# Fitting a helical minibinder to FAM136A

A helical protein surface poses a problem of mixed chemistry. Hydrophobic side chains lie close to charged and polar ones, so a binder must cover the former while leaving the latter with water or a suitable partner. Here the target is protein FAM136A from *Steinernema carpocapsae*, possibly a single domain of it, and the binder is a 74-residue minibinder with two helices. Every structure and outcome below is computed, and none has been measured.

Target sequence: MPHDKNVHLSVTRDMEETQQRVKDAVDGLIDDLDKNSLRNMQKEMFICSSKCCEDKTNTRESIEKCVDYCNSGMKKAQNVLENELSMLQNDLSRCAMKCYDDARGQMQSGSSKKDELAITKGLDKCTAECANIHIALLPGIKARFLSNKF

Starting binder: MEEEREPSSPYRRILKILYVILFLIFAVFVVIAAAFRRLRRNSGGGDDDDDEEIKKAFKEAKEMKKKIMKELRQ

The binder's first helix supplies most of the contacts, with support from the second. Each candidate makes substitutions in the baseline, the best design so far, and is compared with it.

## I17L and F36Y

In the first helix, I17 rests against target Q78 and E82, while F36 sits among target Y100, A103, I119, T120 and L123. Adding I17L and F36Y should make binding no different, so the baseline stays. L17 shifts toward target L81, and Y36 keeps much of the ring's packing while hydrogen-bonding to target T120. Both preserve the general shape of the old side chain, which may explain the tolerance.

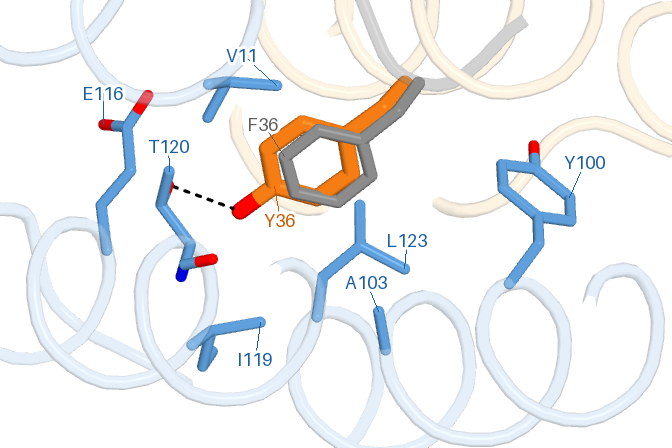
F36Y near target Y100, T120 and L123, with the old side chain gray, the new one orange and target residues blue. Only one of the repeated predictions is pictured each time, with dashes for its possible hydrogen bonds; the text goes by what most predictions agree on, which may be fewer bonds.

## L22R, D51F and R73K

L22 lies against target K23 and V26. In the second helix, D51 grazes target R104 and R73 forms a salt bridge with target E82. The candidate carrying L22R, D51F and R73K is predicted to outperform the baseline, and replaces it.

R22 pairs with target D27, despite the like charge of target K23 nearby. F51 covers target M97, Y100, D101 and R104, and K73 preserves the existing bridge. The added ion pair and the aromatic packing are both plausible contributors.

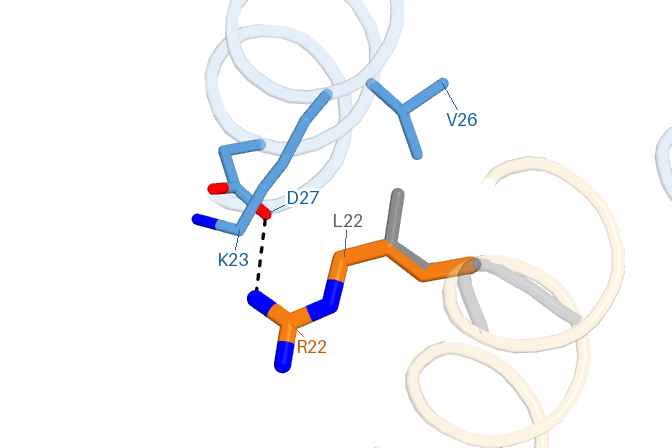
L22R beside target K23, V26 and D27.

## I32K, D47W, K65T and M69N

I32 packs against target A96, Y100 and L123. Along the second helix, D47 brushes target R104 and Q108, K65 hydrogen-bonds to target S86, and M69 meets target E82. Predicted binding after I32K, D47W, K65T and M69N is far weaker, and the set is dropped. No reliable complex emerges. Burying lysine in a hydrophobic patch could be costly, but the other substitutions cannot be excluded.

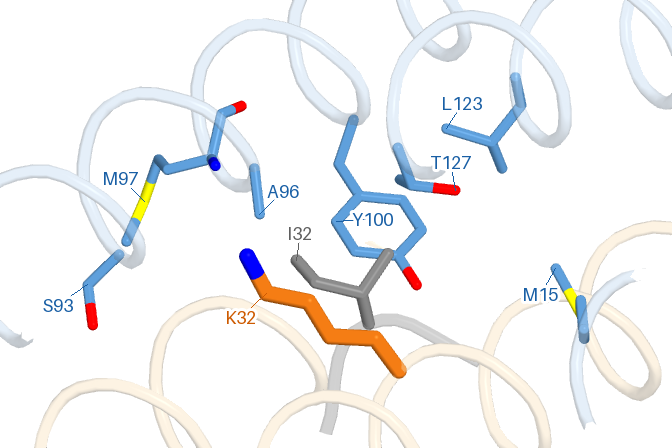
I32K with target A96, Y100 and L123.

## L18F and R40I

L18 touches target I30 and L81, and R40 pairs with target E116. The computed affinity conferred by L18F and R40I roughly equals that of the baseline, which is retained. F18 extends to target V26, L29 and L85, while I40 gives up the salt bridge. These effects may cancel, or both may be small.

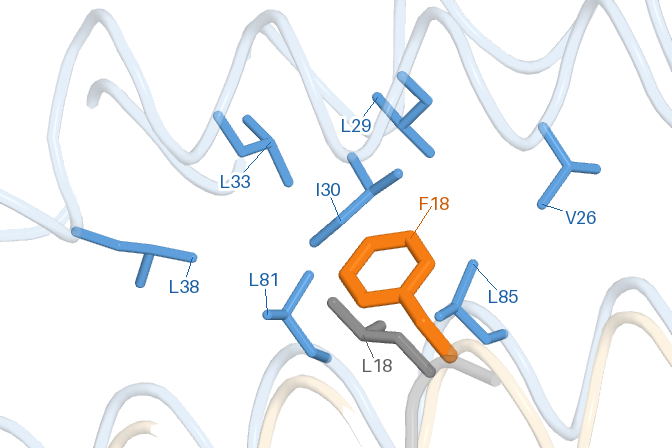
L18F among target V26, L29, I30, L81 and L85.

## I32L, A35V, K55L and F58L

I32 and A35 both meet target Y100, while K55 and F58 rest on target M97. For I32L, A35V, K55L and F58L, the model expects binding to fall sharply, and none is kept. The binder has no dependable placement. Although these substitutions add no charge, they reshape adjoining contacts, suggesting that hydrophobicity alone is insufficient here.

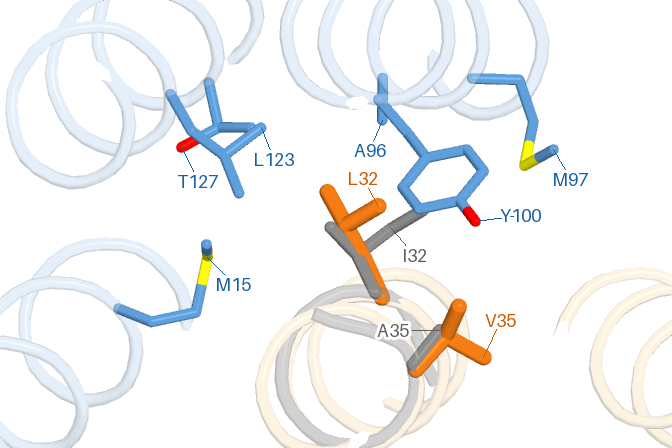
I32L and A35V near target A96, M97 and Y100.

## L39F and F58G

L39 contacts target Y100, R104 and M107, and F58 covers target M97. Adding L39F and F58G should make binding weaker, so the baseline stands. F39 retains target R104 and M107, but G58 makes no lasting contact. Glycine removes packing and tends to destabilize helices, making it the likelier cause.

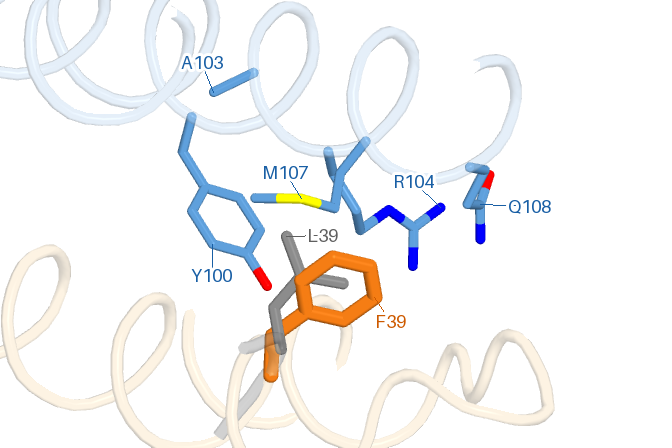
L39F beside target Y100, R104 and M107.

## F26V and I54L

Binder F26 leans on target Q19, and I54 on target M97 and Y100. With F26V and I54L, the candidate is predicted to outperform the baseline and takes its place. Binder V26 touches target Q19 and K23, L54 keeps target Y100, and F29 now reaches target A131. A smaller side chain may let the first helix settle more closely, though neither substitution is tested alone.

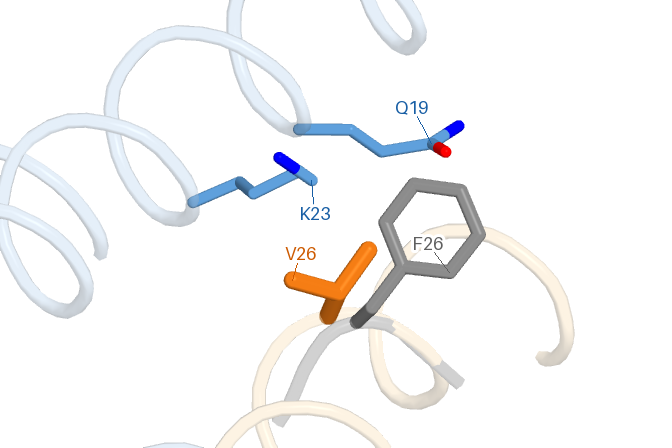
F26V next to target Q19 and K23.

## Y11F, R22N and F29L

Y11 hydrogen-bonds to target D34, and R22 pairs with target D27. F29 fills a pocket lined by target M15, T18, Q19, V22, L92, T127 and A131. Modelled binding after Y11F, R22N and F29L is much weaker, and all are discarded.

F11 lacks the hydroxyl that bonds to target D34, and N22 trades the salt bridge for hydrogen bonds. Binder L29 reaches only target T18, Q19 and V22. Each removes an interaction, so the loss may be shared.

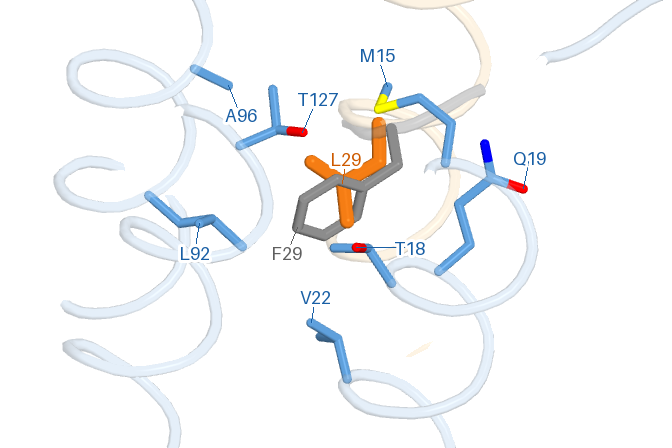
F29L among target T18, Q19, V22 and L92.

## I14V, A33M and G46Y

I14 nestles against target L38, M74 and Q78. A33 skims target M15, and G46, in the connecting loop, has no persistent partner. The expected affinity conferred by I14V, A33M and G46Y is about that of the baseline, which stays. V14 keeps the same neighbors, M33 packs against target M15, and Y46 remains unengaged. A slightly smaller hydrophobic residue apparently suffices at position 14.

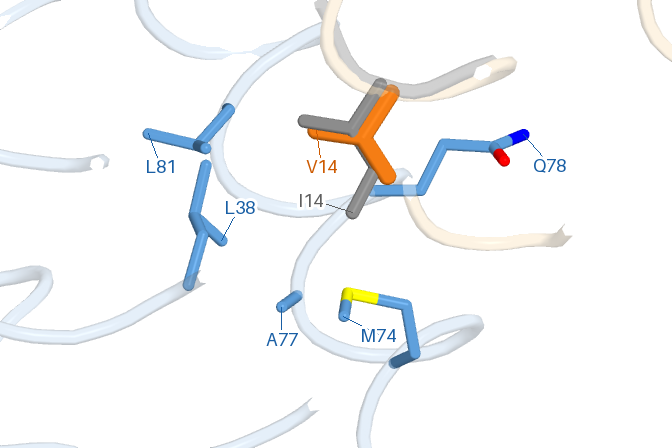
I14V with target L38, M74 and Q78.

## I21V, F36V and D48Y

I21 touches target E82 and L85, F36 occupies the hollow between target Y100 and L123, and D48 lies at the edge of target R104. For I21V, F36V and D48Y, the model expects binding to fall steeply, and the candidate is set aside. V21 keeps only target L85, V36 keeps only target L123, and Y48 finds no stable partner. Since tyrosine was tolerated at position 36, losing the ring is a likely contributor.

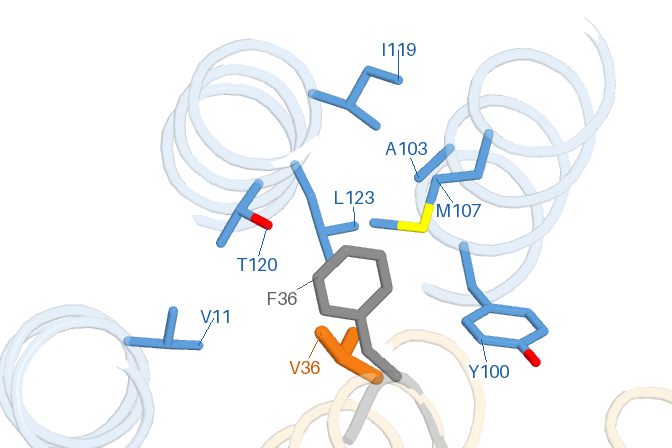
F36V near target Y100, A103, I119, T120 and L123.

## I21V, V28I, F29H and K62R

I21 sits by target E82 and L85, V28 on target S93, and F29 in its pocket, while K62 hardly reaches target N90. Adding I21V, V28I, F29H and K62R should make binding far weaker, so none is adopted. The complex cannot be modelled with confidence. Histidine may be too polar for the pocket, although I21V has now appeared in two poor candidates.

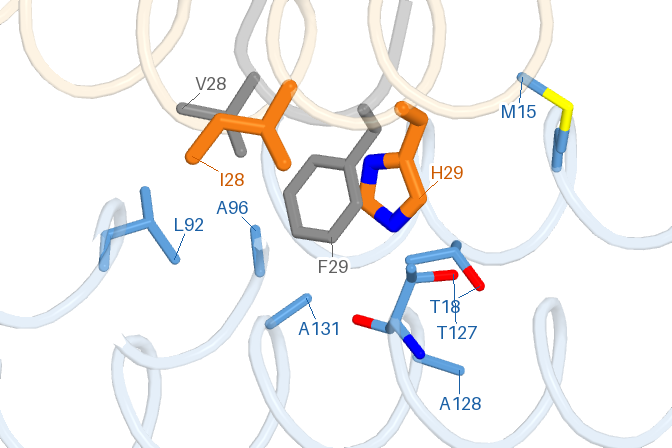
F29H and V28I near target M15, T18, L92 and T127.

## P10R, A35G, L39E and R40E

P10 packs against target M45, N71 and M74. A35 meets target Y100, L39 spans target Y100, R104 and M107, and R40 lies loosely near target H8 and E116. Carrying P10R, A35G, L39E and R40E, the binder is predicted to underperform the baseline, which remains.

R10 hydrogen-bonds to target Q78 but approaches the positive target K75. G35 nearly loses target Y100, E39 retains only target R104, and E40 bonds to target H8. The new polar contacts seemingly fail to repay lost packing and repulsion.

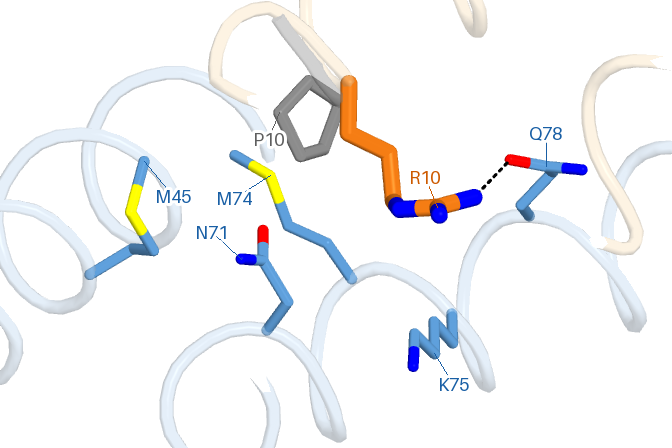
P10R among target M45, M74, K75 and Q78.

## D47G and K65P

D47 lies at the fringe of target R104 and Q108, and K65 hydrogen-bonds to target S86. Computed binding after D47G and K65P is about the same, and the baseline is unchanged. G47 stays peripheral, while P65 touches target E82. Proline usually disrupts a helix, and the contacts do not explain its tolerance here.

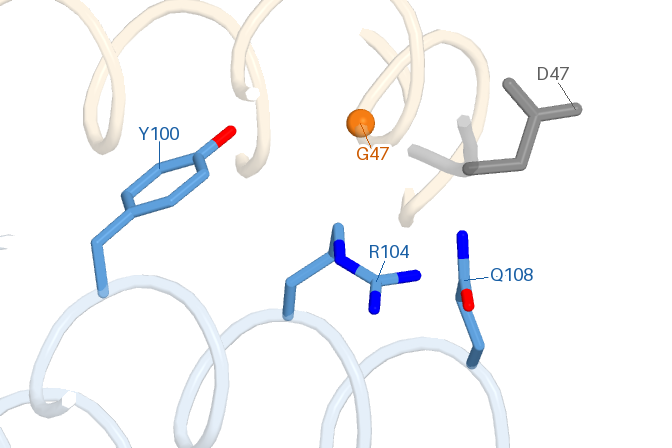
D47G near target Y100, R104 and Q108.

## F29M and K73E

F29 fills the pocket around target V22 and L92, and K73 pairs with target E82. The predicted affinity conferred by F29M and K73E trails that of the baseline, so neither is kept. M29 touches only target T18, Q19 and L92, and E73 places one acid beside another. Incomplete filling and repulsion could each account for the decline.

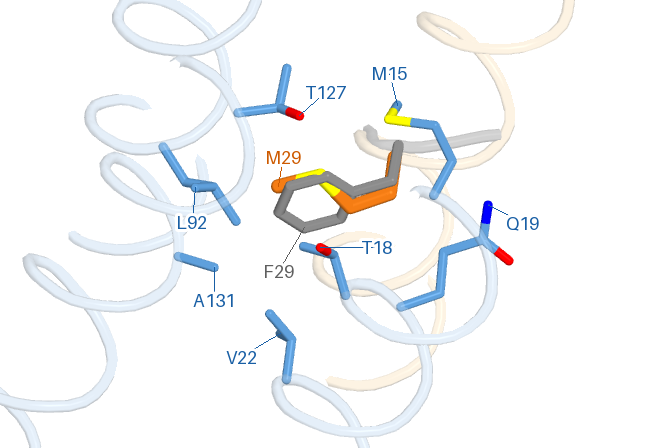
F29M with target T18, Q19, V22 and L92.

## L18A and Y19L

L18 and Y19 both contact target I30, and L18 also reaches target L81. For L18A and Y19L, the model expects binding to rise, and this candidate becomes the baseline. A18 keeps target I30, while L19 scarcely meets the target. Elsewhere, G46 and K65 gain hydrogen bonds to target R104 and Q89, respectively. The helices may have shifted favorably, but the local contacts do not explain the gain, especially as the larger F18 was tolerated.

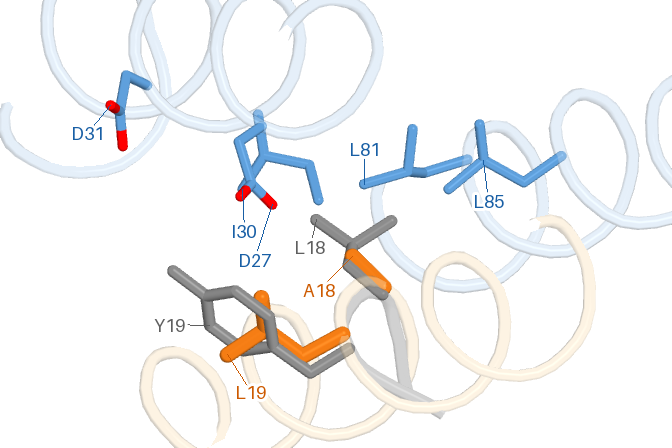
L18A and Y19L near target D27, I30 and L81.

## I14R and D47V

I14 packs among target L38, M74 and Q78, and the backbone of D47 now hydrogen-bonds to target R104. Adding I14R and D47V should make binding much weaker, and the pair is dropped. No trustworthy arrangement is found. A long, charged arginine probably fits poorly where isoleucine and valine both sit comfortably, though D47V may contribute.

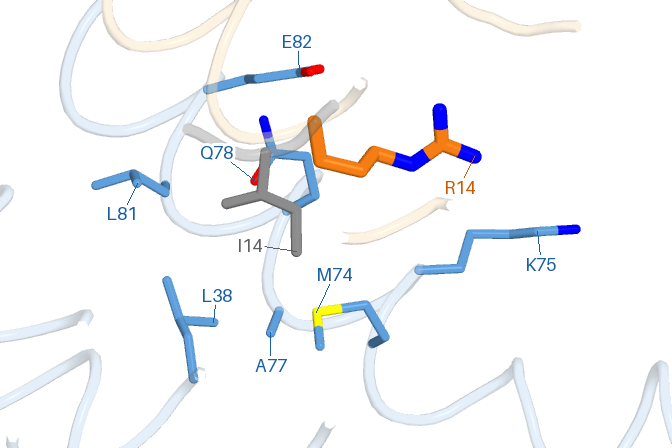
I14R with target L38, M74 and Q78.

## L15W and F29K

L15 only brushes target I30 and L38, whereas F29 is enclosed by its pocket. The candidate with L15W and F29K is predicted to fall far short of the baseline, which stays. Its position on the target is uncertain. Lysine would bring charge into a largely nonpolar cavity, and the bulky tryptophan might add crowding.

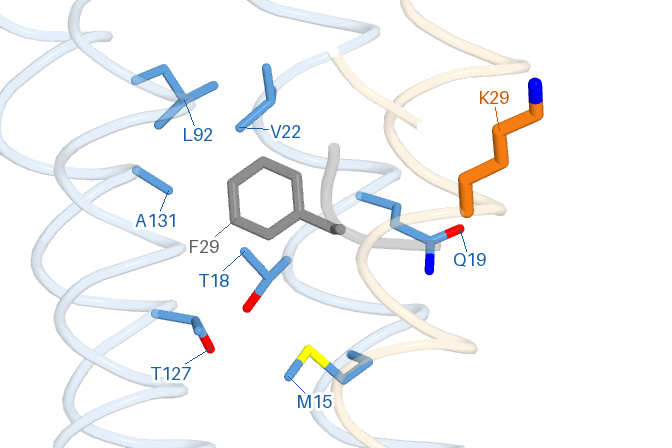
F29K, laid onto the earlier design's pose, among target M15, V22, L92 and T127.

## R40V and D50A

R40 now touches target V7, hydrogen-bonds to target H8 and pairs with target E116. D50 grazes target Y100 and R104. Expected binding after R40V and D50A is essentially the same, so the baseline holds. Both new residues make only marginal contact. Together with the R40I candidate, this suggests that the salt bridge contributes little, perhaps because water competes for it.

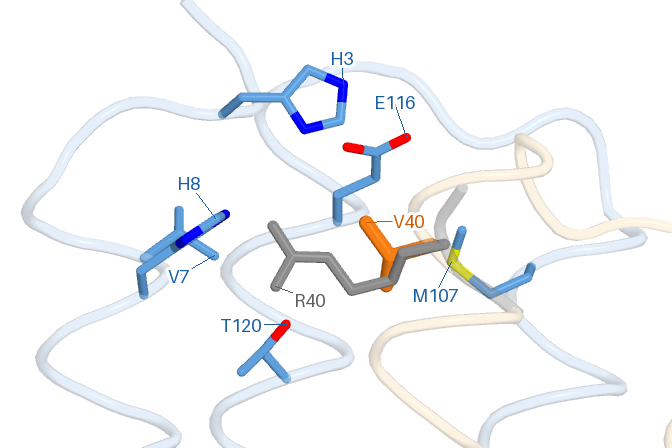
R40V near target V7, H8 and E116.

## L24M, L39F, D47G and K62N

L24 just reaches target Q89, and L39 lies on target Y100, R104 and M107. The D47 backbone bonds to target R104, while K62 has no regular partner. The modelled affinity conferred by L24M, L39F, D47G and K62N exceeds that of the baseline, and all are adopted.

M24 packs against target Q89 and N62 hydrogen-bonds to it, so the two helices converge on one glutamine, a plausible source of the gain. F39 covers target R104 and M107, while G47 loses the backbone bond. The presence of L39F here strengthens the suspicion that F58G caused the earlier decline.

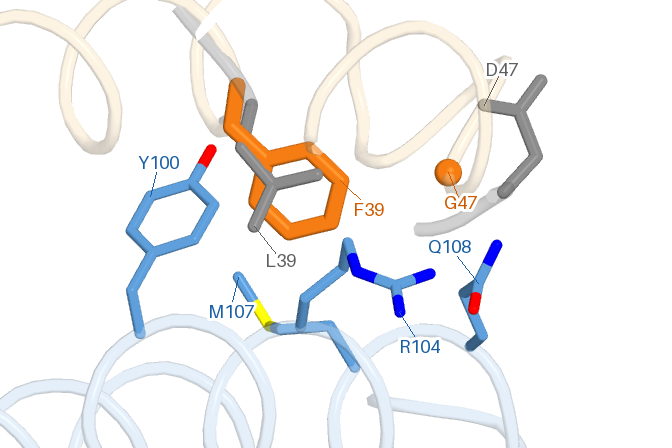
L39F and D47G near target R104, M107 and Q108.

## The resulting binder

This last candidate is the best overall, with a confidently modelled interface and predicted binding far stronger than at the start. It carries L18A, Y19L, L22R, L24M, F26V, L39F, D47G, D51F, I54L, K62N and R73K.

Final binder: MEEEREPSSPYRRILKIALVIRFMIVAVFVVIAAAFRRFRRNSGGGGDDDFEELKKAFKEANEMKKKIMKELKQ

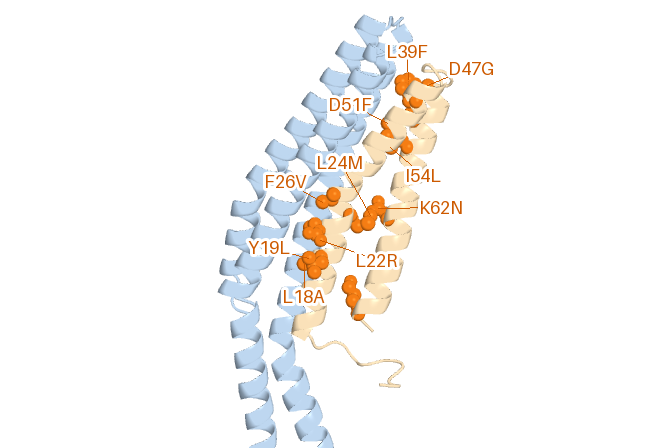
The final complex, with the target pale blue, the binder pale orange and side chains that differ from the start as orange spheres.

## What this target wants

The predictions favor a first helix anchored by fitted hydrophobic side chains: a small branched residue at binder position 14, isoleucine at 21 and 32, phenylalanine at 29 and an aromatic ring at 36. Every candidate replacing F29 fares worse, although always with other substitutions present. On the second helix, F51, L54 and F58 extend the packing across target M97 and Y100.

Around this core, the favored designs match polar partners: Y11 with target D34, R22 with target D27, a positive residue at 73 with target E82, and M24 and N62 around target Q89. Small side chains suit binder positions 18 and 26, and positions 40 and 47 allow some variety.

The predictions disfavor charge at binder positions 14, 29 and 32, loss of the rings at 29, 36 and 58, and an acid facing target E82. Because the substitutions come in groups, these preferences remain inferences about combinations.